The target is a bacterial four helix bundle protein: MEKIQRFEQLIAWQKAHAFVLEIYRITRDFPREEMYGMTNQLRRAAVSAPANIAEGFKRRSPQEKARFYNIAQASLEEARYYLILAGDLEFVVVPQALTNLADEVARLLSGLVTSVNDSQ

The starting binder is a nanobody, numbered sequentially along its chain: QVQLQESGGGLVQAGGSLRLSCAASGRTDSIKSMAWFRQTPGKEREFVAAINLDDGYTLYADSVKGRLTISRGNAKNTVSLQMNVLKPDDTAVYYCAADDGPFFVLFEYWGQGTQVTVSS

The predicted pose of the binder on its target:
Amino acid sequence: MEKIQRFEQLIAWQKAHAFVLEIYRITRDFPREEMYGMTNQLRRAAVSAPANIAEGFKRRSPQEKARFYNIAQASLEEARYYLILAGDLEFVVVPQALTNLADEVARLLSGLVTSVNDSQ
Amino acid sequence: QVQLQESGGGLVQAGGSLRLSCAASGRTDSIKSMAWFRQTPGKEREFVAAINLDDGYTLYADSVKGRLTISRGNAKNTVSLQMNVLKPDDTAVYYCAADDGPFFVLFEYWGQGTQVTVSS
Repeated sequence: MEKIQRFEQLIAWQKAHAFVLEIYRITRDFPREEMYGMTNQLRRAAVSAPANIAEGFKRRSPQEKARFYNIAQASLEEARYYLILAGDLEFVVVPQALTNLADEVARLLSGLVTSVNDSQ
Repeated sequence: QVQLQESGGGLVQAGGSLRLSCAASGRTDSIKSMAWFRQTPGKEREFVAAINLDDGYTLYADSVKGRLTISRGNAKNTVSLQMNVLKPDDTAVYYCAADDGPFFVLFEYWGQGTQVTVSS
């Protein structure tokens, strides 16, 4: 039986990627004047989460792994803020499923960081 | 060392149900999480469901949400996967996995797999 060897096999990455896909779906209908504003910023923050998970996975040292996973955590929080803002500005009614998915990603990212620190 | 043994696989018609079981043996006192993965020939292993053995927190792949249920079994370090409303796409070898951490990050121990075949 093969052990996990690629970042796509990480459950945290899979859920973060799903979060990104949903962010792109809901932002499709944001006001066009936000294309270079909130739409761009929210998409960038969302993409940064799985991107930093992938980069951290390939780093050799626990310290470097933790650094990239911490960046992913911060990016997710930034995206959560933009979702709150988008809802408050009435750009979208934020689906509960999306909020739940963000919570799942947050838990899995905390687990990644803890697992790296515990490996030492 | 930990050994995992799956059971309960077999042939079932679409719309039917199966219950898979997995028991951990050996040095199991440190096992904190268990999971199910599945794999069809020529494809990557796919996460199905995971459970924290201490608090019962569960996580599911989107593709199986609502149809498959992971639960702790009656015996210590045993989990089951209740599979309802089965589809031909659910045909795969199902692997049990286990890990010392509760975080669903990496699974160190793997079973040999049990075949589930869903006929149309």

Every structure and binding effect here is a computed estimate, not a measurement.

## Candidate 1

We begin with Tyr57→Arg in the binder's CDR2 loop, plus Val105→Thr and Leu106→Phe in CDR3. Tyr57 rests against target Arg107, Val105 against target Gly111 and Leu112, and Leu106 against target Ile4.

This candidate is expected to be a much weaker binder than the starting design, which remains the current lead. No reliable binding arrangement emerges. Repulsion between the arginines could contribute, but the three effects cannot be separated.

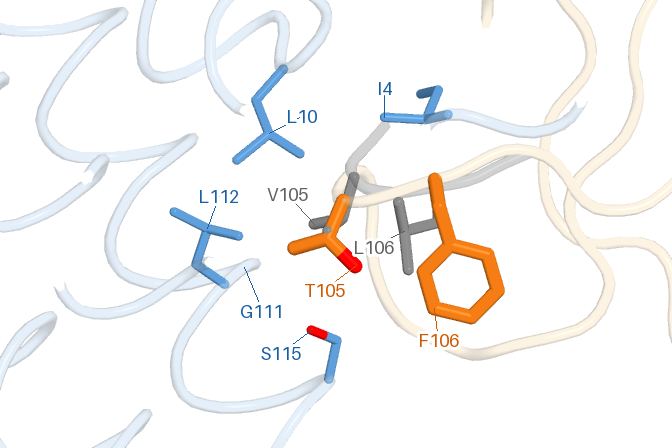
Val105→Thr and Leu106→Phe overlaid on the earlier pose near target Ile4, Gly111 and Leu112, with old side chains gray, new ones orange and target residues blue. Dashes in these pictures mark polar contacts in a single prediction; the description keeps to bonds found in a majority of the models.

## Candidate 2

Next come Leu59→Phe, Phe103→Arg and Phe107→Val. Leu59, in CDR2, meets target Lys15, Glu104 and Leu108. In CDR3, Phe103 covers target Gly111 and Thr114, while Phe107 grazes target Ile4 and Ile11.

We expect a far weaker binder, and its placement is uncertain. Crowding at position 59 or losing the ring at 103 might be responsible.

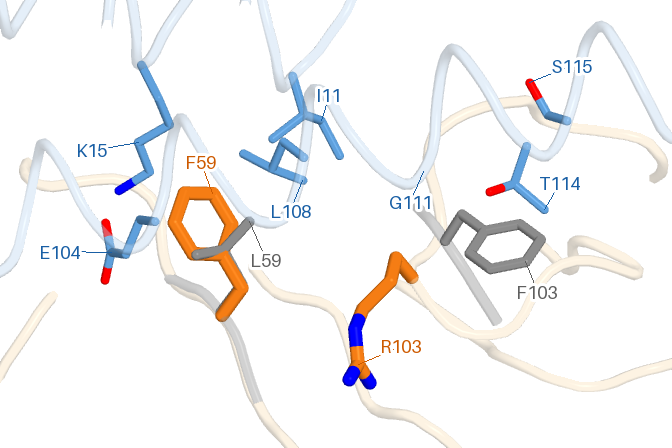
Leu59→Phe and Phe103→Arg overlaid on the earlier pose, near target Lys15, Leu108 and Gly111.

## Candidate 3

Tyr57→Phe removes just the hydroxyl from the ring lying against target Arg107.

The result is expected to be a stronger binder and becomes the current lead. Phe57 keeps that contact, and binder Phe103 now also reaches target Ser115. The ring, which can lie flat along an arginine, seems to be the useful part.

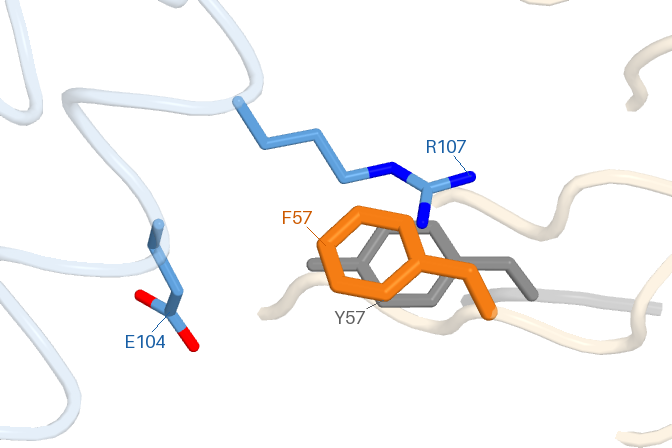
Tyr57→Phe beside target Glu104 and Arg107.

## Candidate 4

Now take Asp29→Phe in CDR1, with Gly101→Asn and Leu106→Asp in CDR3. Only Leu106 has a steady partner, target Ile4.

A much weaker binder is expected, with no dependable pose. The contacts do not tell us which substitution is responsible.

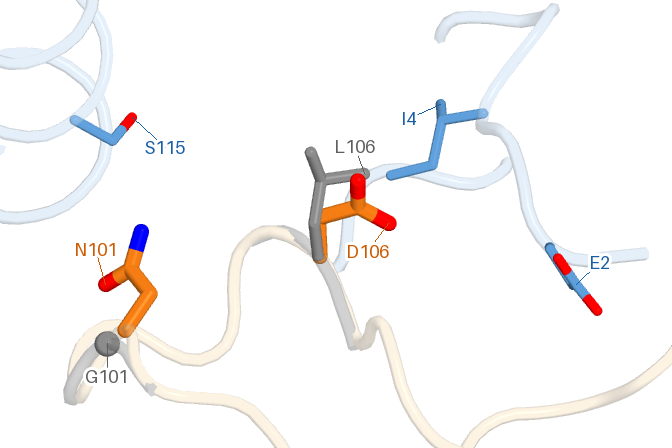
Leu106→Asp and Gly101→Asn overlaid on the earlier pose, near target Glu2, Ile4 and Ser115.

## Candidate 5

Phe103→Val, Phe104→Trp and Phe107→Trp change three CDR3 rings. Phe103 covers target Gly111, Thr114 and Ser115, Phe104 meets target Leu108, and Phe107 brushes target Glu2 and Ile11.

Together they are expected to make a far weaker binder, which cannot be placed with confidence. Valine may cover too little of the helix, or the tryptophans may be too bulky.

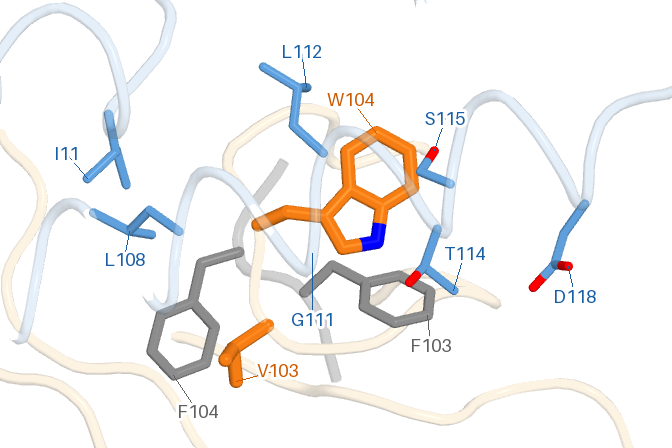
Phe104→Trp and Phe103→Val near target Leu108, Gly111 and Thr114.

## Candidate 6

Phe57→Gln swaps the ring against target Arg107 for a flexible amide.

This alone is expected to give a much weaker binder. No convincing complex forms in the prediction, supporting the idea that this position needs a broad aromatic face.

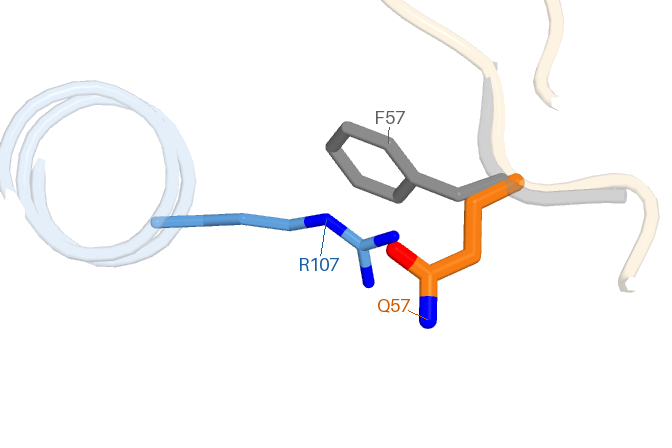
Phe57→Gln overlaid on the earlier pose beside target Arg107.

## Candidate 7

Asp55→Glu lengthens a CDR2 side chain that forms a salt bridge with target Arg107.

Although the charge is kept, we expect a far weaker binder. The pose becomes uncertain, perhaps because the extra carbon misplaces the carboxylate among these particular neighbours.

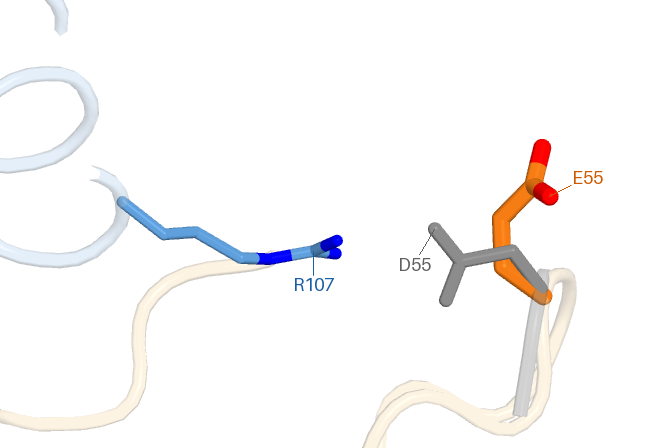
Asp55→Glu overlaid on the earlier pose beside target Arg107.

## Candidate 8

Glu108→Asp shortens a CDR3 residue with no persistent target contact.

The expectation is a much weaker binder. Asp108 finds no partner either, and binder Phe103 loses target Ser115, suggesting an indirect effect on loop shape.

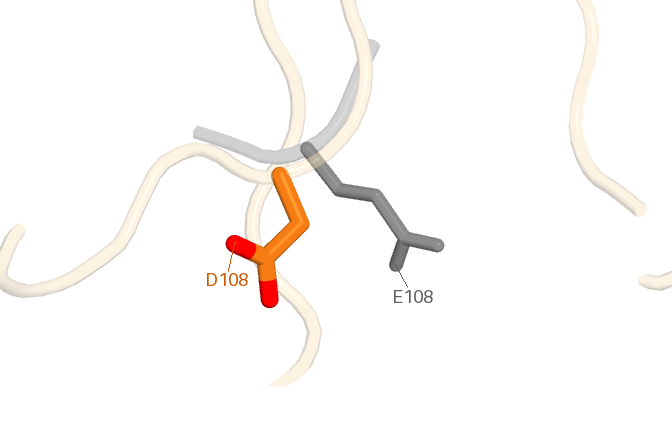
Glu108→Asp, with no target residue close enough to draw.

## Candidate 9

Here Gly101→Asn accompanies Phe103→Tyr. Gly101 has no steady target partner, while Phe103 lies over target Gly111, Thr114 and Ser115.

This pair is expected to make a stronger binder, and both join Phe57 in the current lead. Tyr103 covers the same residues, and Asn101 makes no lasting contact. The hydroxyl may suit this partly polar patch, or asparagine may restrain the loop, but neither effect is isolated.

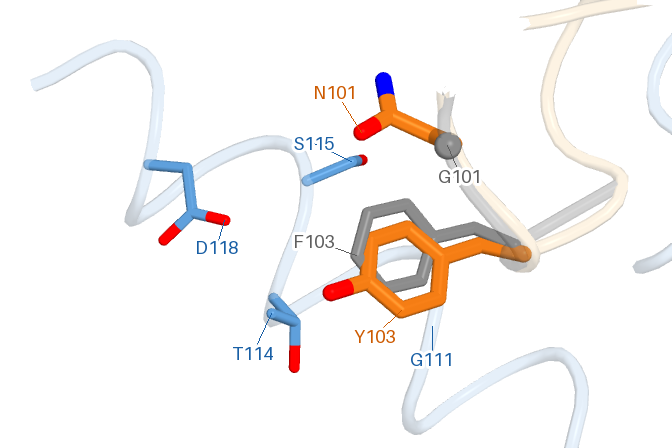
Phe103→Tyr and Gly101→Asn near target Gly111, Thr114, Ser115 and Asp118.

## Candidate 10

Consider Phe57→Trp, Tyr103→Phe and Phe107→Arg. Phe57 leans on target Arg107, Tyr103 covers the patch around target Gly111, and Phe107 skims target Ile11.

We expect a weaker binder, so the current lead stands. Trp57 adds target Glu104, while Phe103 shifts to target Arg107 and Gly111. The binder's new arginine touches target Ile4 and hydrogen-bonds to the backbone of target Gln9. Binder Asn101 and Val105 gain contacts too, but framework Lys65 loses its salt bridge to target Glu104, and binder Leu106 leaves target Ile4. The rearrangement apparently costs more than it gains.

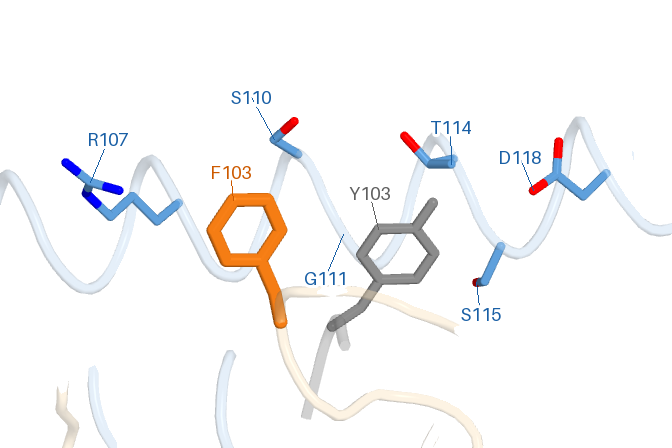
Tyr103→Phe near target Arg107, Gly111, Thr114 and Ser115.

## Candidate 11

Asp55→Gly and Tyr103→Val replace the acid paired with target Arg107 and the ring over target Gly111, Thr114 and Ser115.

This is expected to be a far weaker binder, and it has no trustworthy pose. Losing either the charge or the ring's broad surface could explain that.

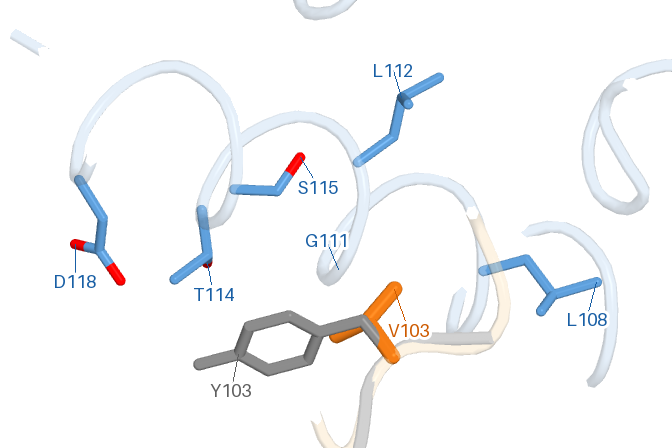
Tyr103→Val overlaid on the earlier pose, near target Gly111, Thr114 and Ser115.

## Candidate 12

Asp55→Glu revisits the salt bridge to target Arg107, now with Asn101 and Tyr103 in the binder.

Again a much weaker binder is expected, without a settled placement. Those CDR3 changes do not appear to accommodate the longer acid.

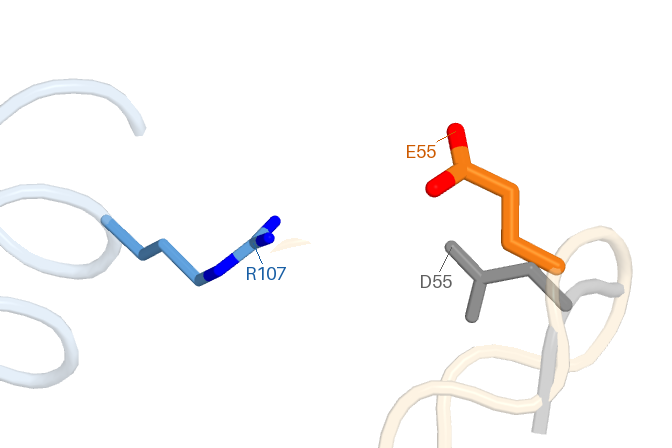
Asp55→Glu beside target Arg107.

## Candidate 13

Glu108→Asp also returns. In the current lead, Glu108 touches target Met1.

The candidate is expected to be a weaker binder. Asp108 holds no steady contact, so it may fall short of the target, though loop shape could again matter.

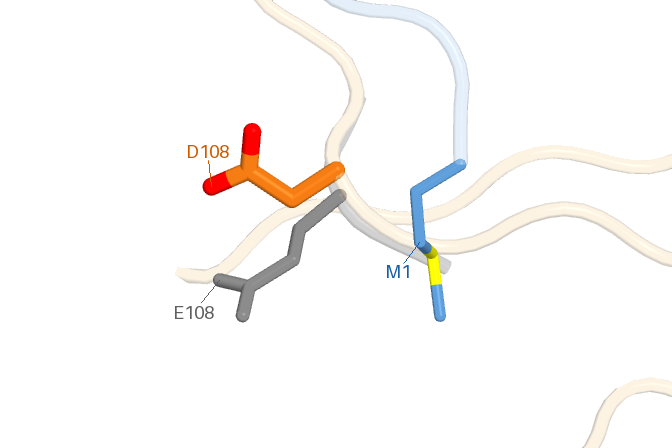
Glu108→Asp near target Met1.

## Candidate 14

Phe57→Glu and Phe107→Tyr alter the ring against target Arg107 and the one just brushing target Ile11.

Here we expect a far weaker binder, with no clear docking position. A complementary charge may be a poor replacement for the ring at 57, although Tyr107 could also contribute.

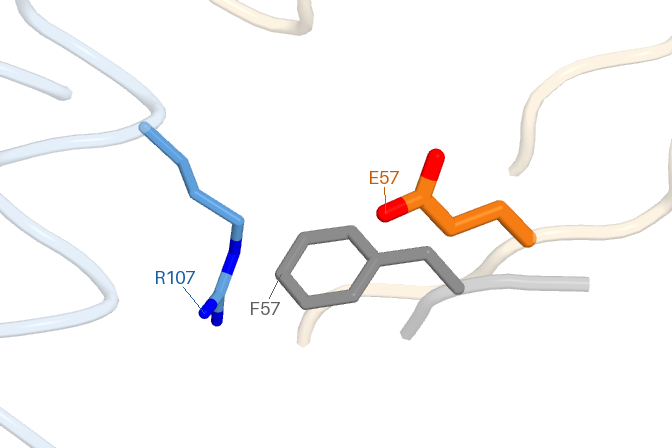
Phe57→Glu beside target Arg107.

## Candidate 15

Phe104→Leu puts a branched aliphatic side chain where a ring meets target Leu108.

A much weaker binder is the expected result. It cannot be positioned reliably, which suggests that phenylalanine's size and flat shape matter beyond being hydrophobic.

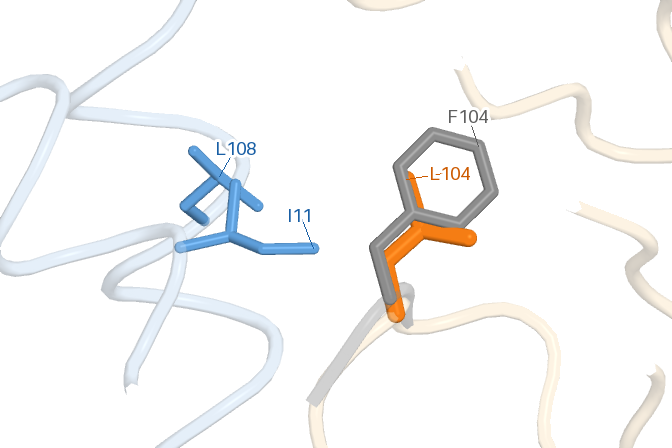
Phe104→Leu near target Ile11 and Leu108.

## Candidate 16

Now combine Asp55→Glu, Phe57→Trp and Leu106→Asp. Asp55 and Phe57 both engage target Arg107, and Leu106 rests on target Ile4.

The combination is expected to be a stronger binder and becomes the current lead. Glu55 keeps the salt bridge, Trp57 spans target Arg107 and Leu108, and Asp106 still touches target Ile4. Each substitution has appeared in a losing candidate, so context seems to matter. Perhaps the larger ring supports the arginine where glutamate can reach it, but no single substitution can take the credit.

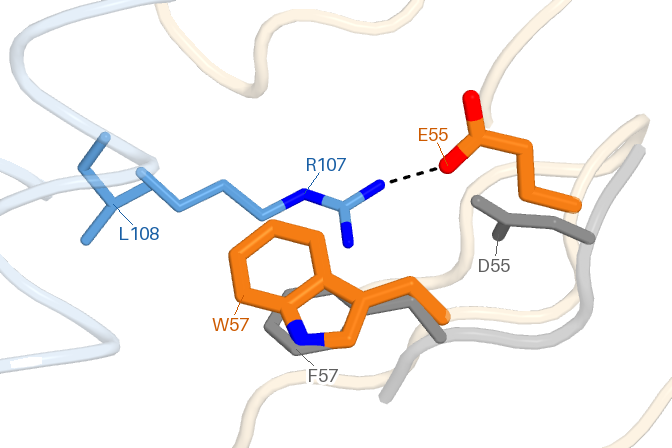
Phe57→Trp and Asp55→Glu beside target Arg107 and Leu108.

## Candidate 17

Leu59→Tyr and Phe104→Ile change two residues that share target Leu108. Leu59 also meets target Lys15 and Glu104.

We expect a far weaker binder, and its pose is unresolved. Tyrosine may crowd the site, while isoleucine, like leucine before it, lacks the ring at 104.

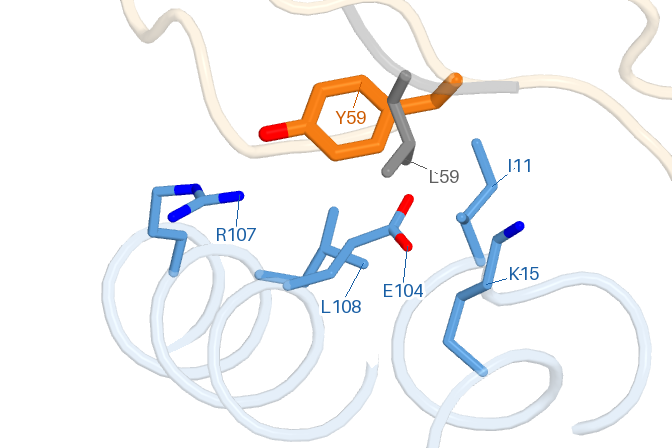
Leu59→Tyr near target Lys15, Glu104 and Leu108.

## The resulting design

Candidate 16 is the best overall, carrying Asp55→Glu, Tyr57→Trp, Gly101→Asn, Phe103→Tyr and Leu106→Asp. It is expected to be a much stronger binder than the starting design, and its interface is predicted with confidence.

Its sequence is: QVQLQESGGGLVQAGGSLRLSCAASGRTDSIKSMAWFRQTPGKEREFVAAINLDEGWTLYADSVKGRLTISRGNAKNTVSLQMNVLKPDDTAVYYCAADDNPYFVDFEYWGQGTQVTVSS

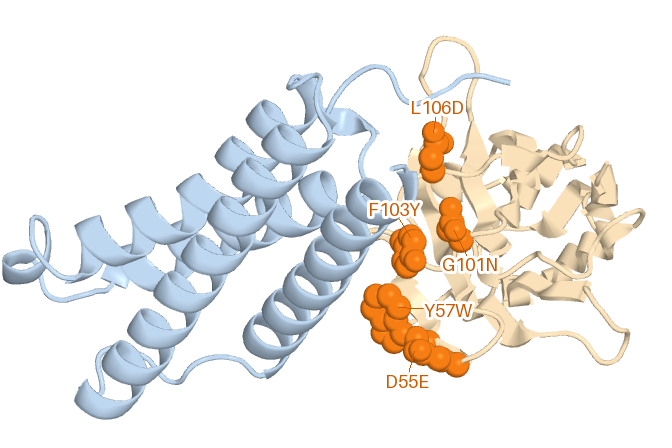
The whole final complex, with the target pale blue, the binder pale orange and side chains that differ from the start as orange spheres.

So what does this target want? The predictions favor aromatic faces along the helix that carries target Arg107 through Asp118. In CDR2, they favor an acid at 55 and phenylalanine or tryptophan at 57, both engaging target Arg107. Glutamate at 55 succeeds only alongside Trp57 and Asp106. In CDR3, they favor Phe104 against target Leu108 and a ring at 103 over target Gly111, whose lack of a side chain leaves room. In the final model, Tyr103 also hydrogen-bonds to target Asp118.

Around these, binder Leu59 and Val105 stay against target Leu108 and Leu112 respectively, though their replacements come only in combinations. The framework contributes too: Glu44, Asp62 and Lys65 pair with target Arg6, Lys15 and Glu104, while Phe47 and Trp110 rest on target Ile11 and Met1.

The predictions argue against removing the binder's rings at 57 and 104 or shortening its Glu108, and less directly against losing the ring at 103 or enlarging Leu59. They favor keeping these side chains and judging even conservative substitutions together with their neighbours.